Scientist: What surface does this nanobody cover on its target, the peptidoglycan binding-like domain-containing protein from Candidatus Nealsonbacteria bacterium?

The target sequence is: MTIEELKVKIAEISAFIAQLKAQIAQLLEKEVTEEIPANYRFTINLEYGQTNDDVRYLQIFLKAQGQEIYPEGIVSGWFGPLTKKAVIHFQEKYAQDILVPWELTAGTGFVGQTTRDKINEILGN

The starting nanobody is: QVQLQESGGGLVQAGGSLRLSCAASGSITSSNAMGWYRQAPGKEREFVAAIFGRSSTNYADSVKGRFTISRDNAKNTVYLQMNSLKPEDTAVYYCAVSTDGDSRFDYWGQGTQVTVSS

Structure prediction before any mutation:
Amino acid sequence: MTIEELKVKIAEISAFIAQLKAQIAQLLEKEVTEEIPANYRFTINLEYGQTNDDVRYLQIFLKAQGQEIYPEGIVSGWFGPLTKKAVIHFQEKYAQDILVPWELTAGTGFVGQTTRDKINEILGN
Amino acid sequence: QVQLQESGGGLVQAGGSLRLSCAASGSITSSNAMGWYRQAPGKEREFVAAIFGRSSTNYADSVKGRFTISRDNAKNTVYLQMNSLKPEDTAVYYCAVSTDGDSRFDYWGQGTQVTVSS
Repeated sequence: MTIEELKVKIAEISAFIAQLKAQIAQLLEKEVTEEIPANYRFTINLEYGQTNDDVRYLQIFLKAQGQEIYPEGIVSGWFGPLTKKAVIHFQEKYAQDILVPWELTAGTGFVGQTTRDKINEILGN
Repeated sequence: QVQLQESGGGLVQAGGSLRLSCAASGSITSSNAMGWYRQAPGKEREFVAAIFGRSSTNYADSVKGRFTISRDNAKNTVYLQMNSLKPEDTAVYYCAVSTDGDSRFDYWGQGTQVTVSS
């Protein structure tokens, strides 16, 4: 491959990178809003391994609780290790309402009735 | 109404193993939380392990890596495999089930004694 052929290939790759960057920017602009619907209530149990919109709304809520609760703040719709850790932080912050009824002292990472009740209370729903 | 029957307790030497079983009868589903608590003389009842929902397992720090909780949904039975037992594990072990919308454990067994000798 000649020097000139390499220069042409570098230019082509550079143009393709620019196109991909523009497409990423377009997709980020059109990404689903990080907003919980106005009358939404958490009514089902959520746990590690789930992928759905209820998990996405949970992540939005946890992100809004601040850096001590969900520092990564990822809103993916997948209940993964970081979401579980954030749920544990939230449960321990509100242990009196969430954990004490279960006779627990550490967060579980399981979004059950007592966790949902606290979230819905904070949302005002 | 739910009835809980624990079994598998007994006397074991330190370093040994025991497997506790708890069969639940009555109106219970595979999604109801099931777990184990224990109470040593003169102490408050403390959490040991539980299964919440389909597969969320939780353990007290003092038993992590030594105890394993599992359930057989077809038999509505929860198990606690206790390995590397220590004298500090000596307690009455209680099975518990939550049937009240997963808000708390509302049915408890009578308990089974586990005694770990040094």

Colleague: It covers a patch of loops and short helices. Numbered sequentially along each chain, without an antibody scheme, target W102 meets all three CDRs, while target E47, T108 and F110 face CDR2. The nanobody framework touches target E103 and L104. All structures and binding effects here are model predictions, not experimental findings.

Scientist: What happens with F52W, N58A, D102K and F105L in the nanobody?

Colleague: They are predicted to weaken binding greatly, and no reliable pose emerges. In the parent sequence, F52 rests against target W102, T108 and F110, and N58 hydrogen-bonds to the T108 backbone. Binder D102 bonds to target N45 and, like F105, touches the tryptophan. With so much disturbed, no single replacement can be blamed.

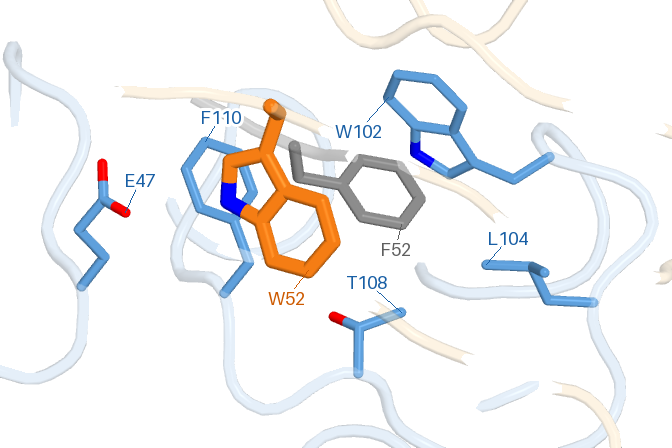
F52W is overlaid on the parent pose near target W102, T108 and F110, with the old side chain gray, the new one orange and target residues blue. Each close-up shows one of several predicted models, with close polar atoms joined by dashes; a bond that most other predictions lack is treated as absent in the text.

Scientist: And F52W with G53K, S56M and S98M?

Colleague: This variant is far inferior by the score, and its placement is uncertain. Binder G53 originally grazes target E47 and F110, S56 bonds to E47 and touches F110, and S98 lies against target W102. All four replacements add bulk, so crowding is plausible.

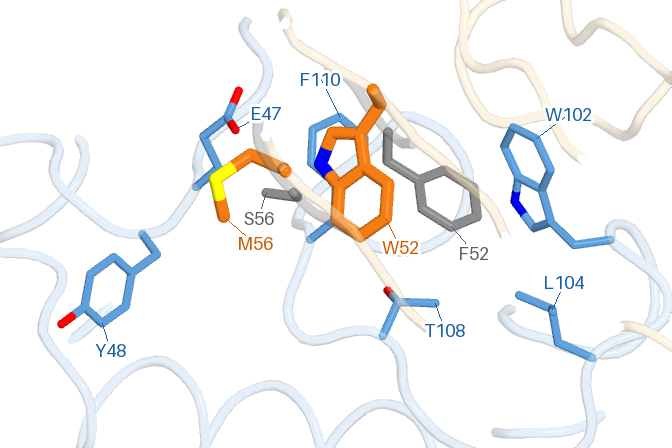
F52W and S56M are overlaid on the parent pose near target E47, W102 and F110.

Scientist: What about S55G alone?

Colleague: It is predicted to destabilize the complex markedly. The serine hydrogen-bonds to target E47, whereas the glycine variant has no dependable pose. Losing the hydroxyl or making CDR2 more flexible could be responsible.

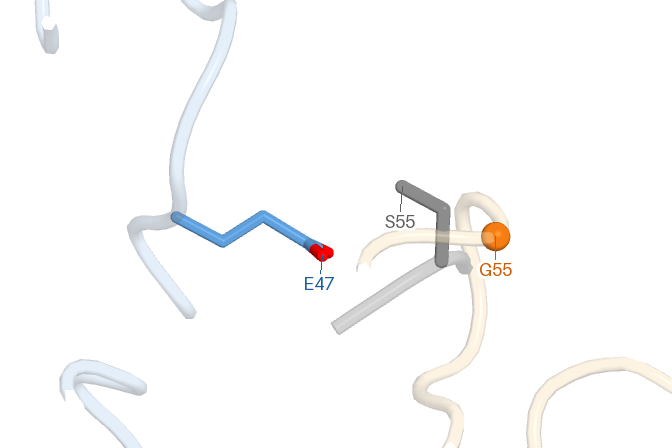
S55G is shown beside target E47.

Scientist: How does S56T fare?

Colleague: It is predicted to strengthen binding greatly and becomes the parent sequence. Threonine keeps serine's hydrogen bond to target E47 and its contact with F110, and adds a backbone bond to E47. Its branched side chain may steady the loop while retaining a hydroxyl for the carboxylate.

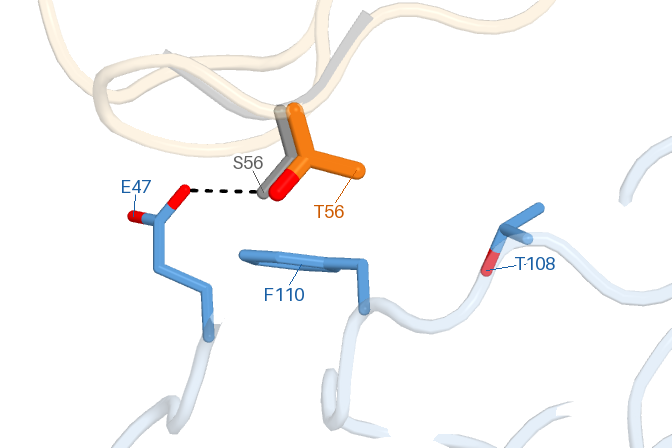
S56T is shown with target E47, T108 and F110.

Scientist: What does G53M do?

Colleague: It is predicted to impair binding severely. Glycine only brushes target E47 and F110, while methionine presses on both and on N45. Binder S55 also trades its backbone bond to E47 for a side-chain one. The added contact may come at the price of distorting a turn that suits glycine.

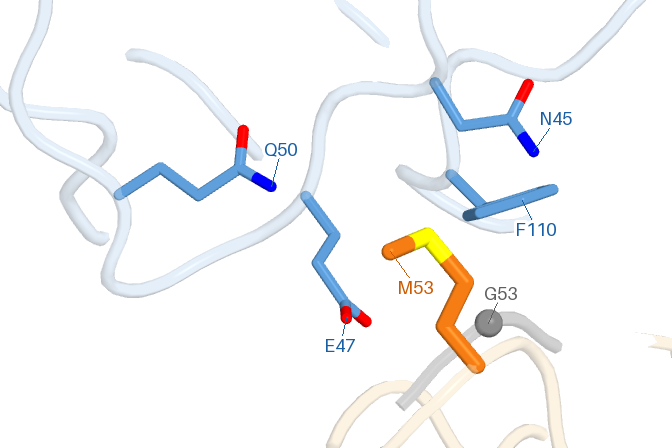
G53M is shown with target N45, E47, Q50 and F110.

Scientist: And F52I, D102S, S103G and R104Y together?

Colleague: The variant is far inferior by the score, with no trustworthy pose. It removes the ring that spans target W102 and F110 and alters three CDR3 contacts. In the parent sequence, binder D102 touches target N45 and W102, S103 meets W102 and Q113, and R104 leans on target P101. The individual costs cannot be separated.

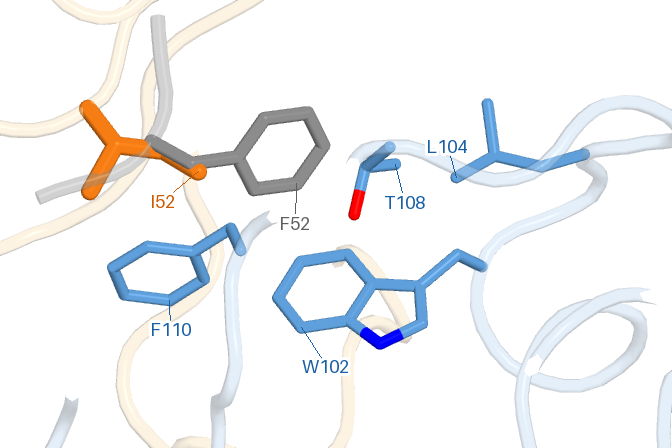
F52I is overlaid on the parent pose among target W102, L104, T108 and F110.

Scientist: What about T56L?

Colleague: It is predicted to weaken binding sharply. Threonine bonds to target E47 and touches F110, but with leucine the model cannot settle on a pose. A larger, purely hydrophobic side chain probably fits poorly beside that carboxylate.

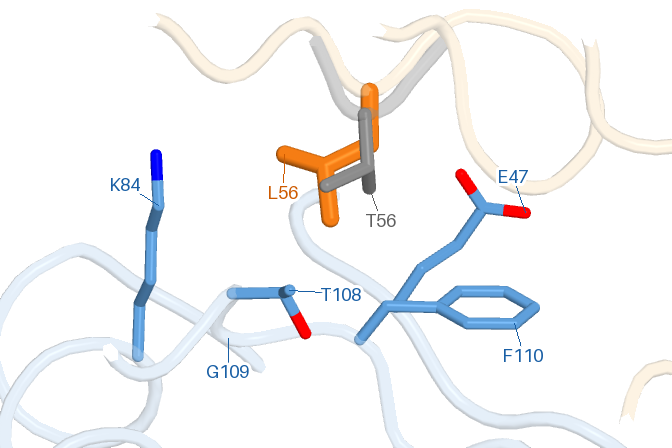
T56L is shown near target E47, T108 and F110.

Scientist: How about R54Y, D100N, G101P and S103T?

Colleague: They are predicted to improve binding, and all four enter the parent sequence. Binder T103 keeps serine's backbone bond to target W102 and contact with Q113, and also reaches T114. Y54 retains arginine's backbone bond to target E47. Position 100 makes no lasting contact before or after, and binder P101 gives up glycine's faint touch on target Q113 and R116, though it may stiffen CDR3. Elsewhere, F52 gains target L104 and S55 gains a side-chain bond to E47. The credit belongs to the set.

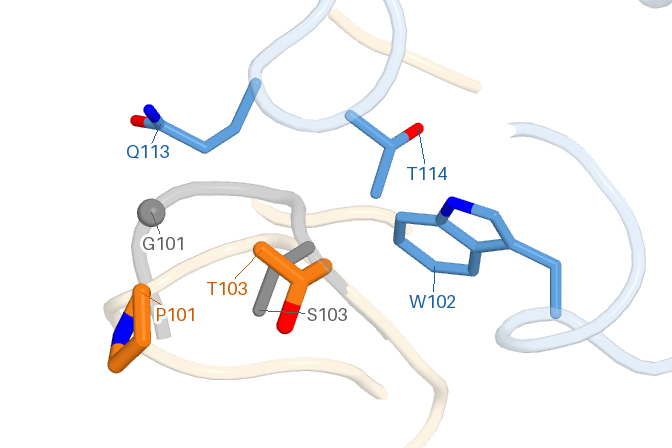
S103T and G101P are shown with target W102, Q113 and T114.

Scientist: What comes of G53R, T56A, R104K and F105Y?

Colleague: They are predicted to destabilize the complex greatly, leaving its arrangement unclear. Binder R104 and F105 previously rest on target P101 and W102. Filling position 53 and removing the hydroxyl that faces target E47 from position 56 echo earlier setbacks, but neither is isolated here.

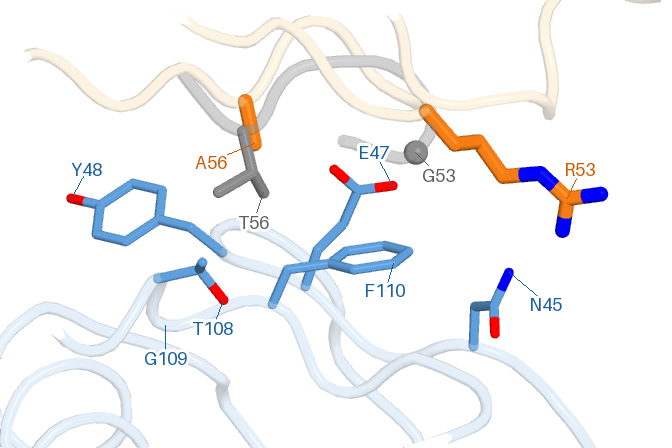
T56A and G53R are overlaid on the parent pose near target N45, E47 and F110.

Scientist: And Y54R, T56S, P101G and T103P?

Colleague: This variant is much inferior by the score. Binder S56 still touches target F110 but lacks threonine's bonds to E47. Binder P103 contacts target P101, W102 and T114 without the backbone bond to W102. Binder Y37 loses target E103, D102 loses W102, and N58 shifts its bond from T108 to G107. New bonds from binder R54 to target Y48 and binder G101 to target Q113 apparently do not compensate.

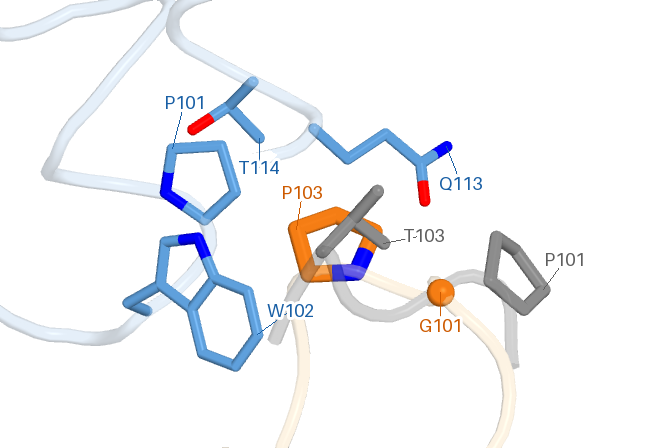
T103P and P101G are shown with target P101, W102, Q113 and T114.

Scientist: What does T99S do?

Colleague: It is about level by the score, so the parent sequence keeps T99. Neither side chain makes steady contact with the target, which fits the lack of effect.

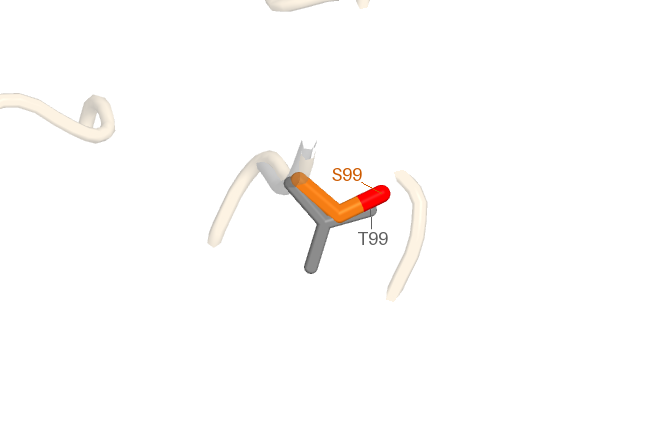
T99S is shown with no target residue close enough to draw.

Scientist: What about A33L, S55R, N58R and D102Y?

Colleague: They are predicted to impair binding heavily, and no convincing pose results. Binder A33 and D102 originally flank target W102, while S55 and N58 bond to E47 and T108. Larger side chains may not fit these spots, even though arginine could in principle pair with E47.

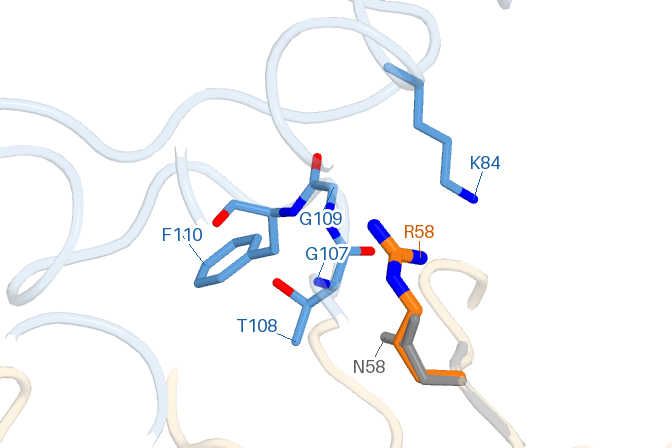
N58R is overlaid on the parent pose near target K84, G107 and T108.

Scientist: And T56I, N58I, T103R and F105L?

Colleague: The variant is far inferior by the score and lacks a well-defined pose. Isoleucine side chains cannot reproduce the hydrogen bonds of binder T56 and N58 to target E47 and T108. The other two replacements alter residues lying against target W102, so either region could account for the loss.

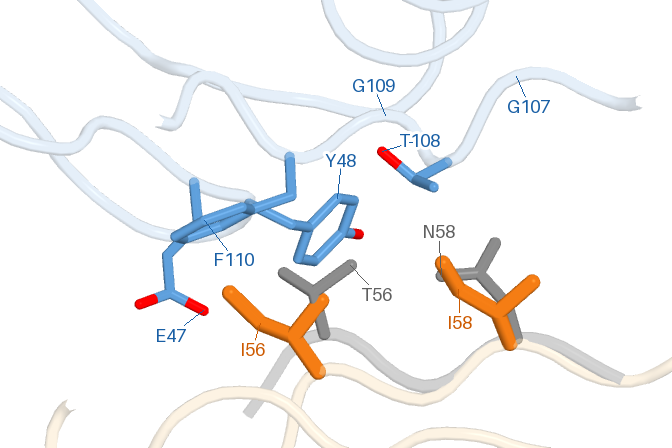
T56I and N58I are overlaid on the parent pose near target E47, T108 and F110.

Scientist: How does T103P behave by itself?

Colleague: It is predicted to weaken binding substantially. Proline keeps threonine's backbone bond to target W102 and contacts with Q113 and T114, although binder D102 slips off the tryptophan. That small change hardly explains the drop, and proline may strain CDR3 here.

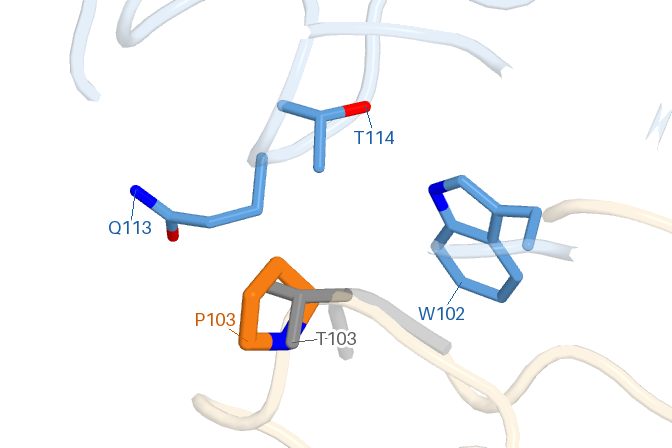
T103P is shown with target W102, Q113 and T114.

Scientist: What about A33K, N58G, D102K and F105L?

Colleague: They are predicted to destabilize the complex severely, with no credible pose. Binder A33, D102 and F105 all line target W102 in the parent sequence, and N58 holds T108. Two lysines beside the tryptophan may be hard to accommodate, though their effect is not isolated.

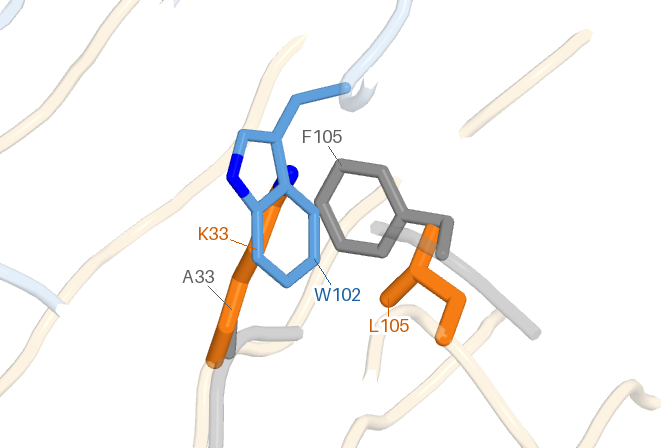
A33K and F105L are shown beside target W102.

Scientist: Which design is best overall?

Colleague: The one carrying R54Y, S56T, D100N, G101P and S103T. It is far superior to the start by the score, and its interface is predicted with confidence.

Its sequence is: QVQLQESGGGLVQAGGSLRLSCAASGSITSSNAMGWYRQAPGKEREFVAAIFGYSTTNYADSVKGRFTISRDNAKNTVYLQMNSLKPEDTAVYYCAVSTNPDTRFDYWGQGTQVTVSS

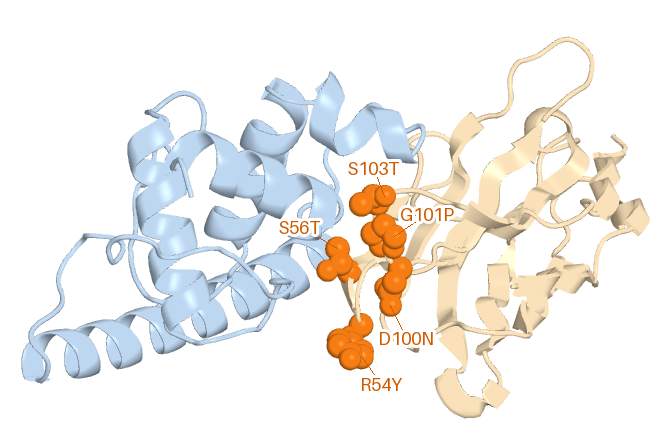
The final complex is shown with the target pale blue, the binder pale orange and side chains that differ from the start as orange spheres.

Scientist: So what does this target want from a binder?

Colleague: The predictions favor enclosing target W102 with small binder residues A33 and S98, aromatic F52 and F105, and hydrogen bonds from Y37 and the T103 backbone. At target E47, they favor small hydroxyl-bearing residues, serine at 55 and especially threonine at 56, with glycine at 53. The best design also keeps binder N58 bonded to target T108, R45 in a salt bridge with target E103, and F47 against target L104, although these are never tested singly.

The predictions argue against bulk at binder position 53, glycine at 55, leucine at 56 and proline at 103. Replacing several contacting residues at once generally fares poorly, and extra contact alone does not ensure a better design.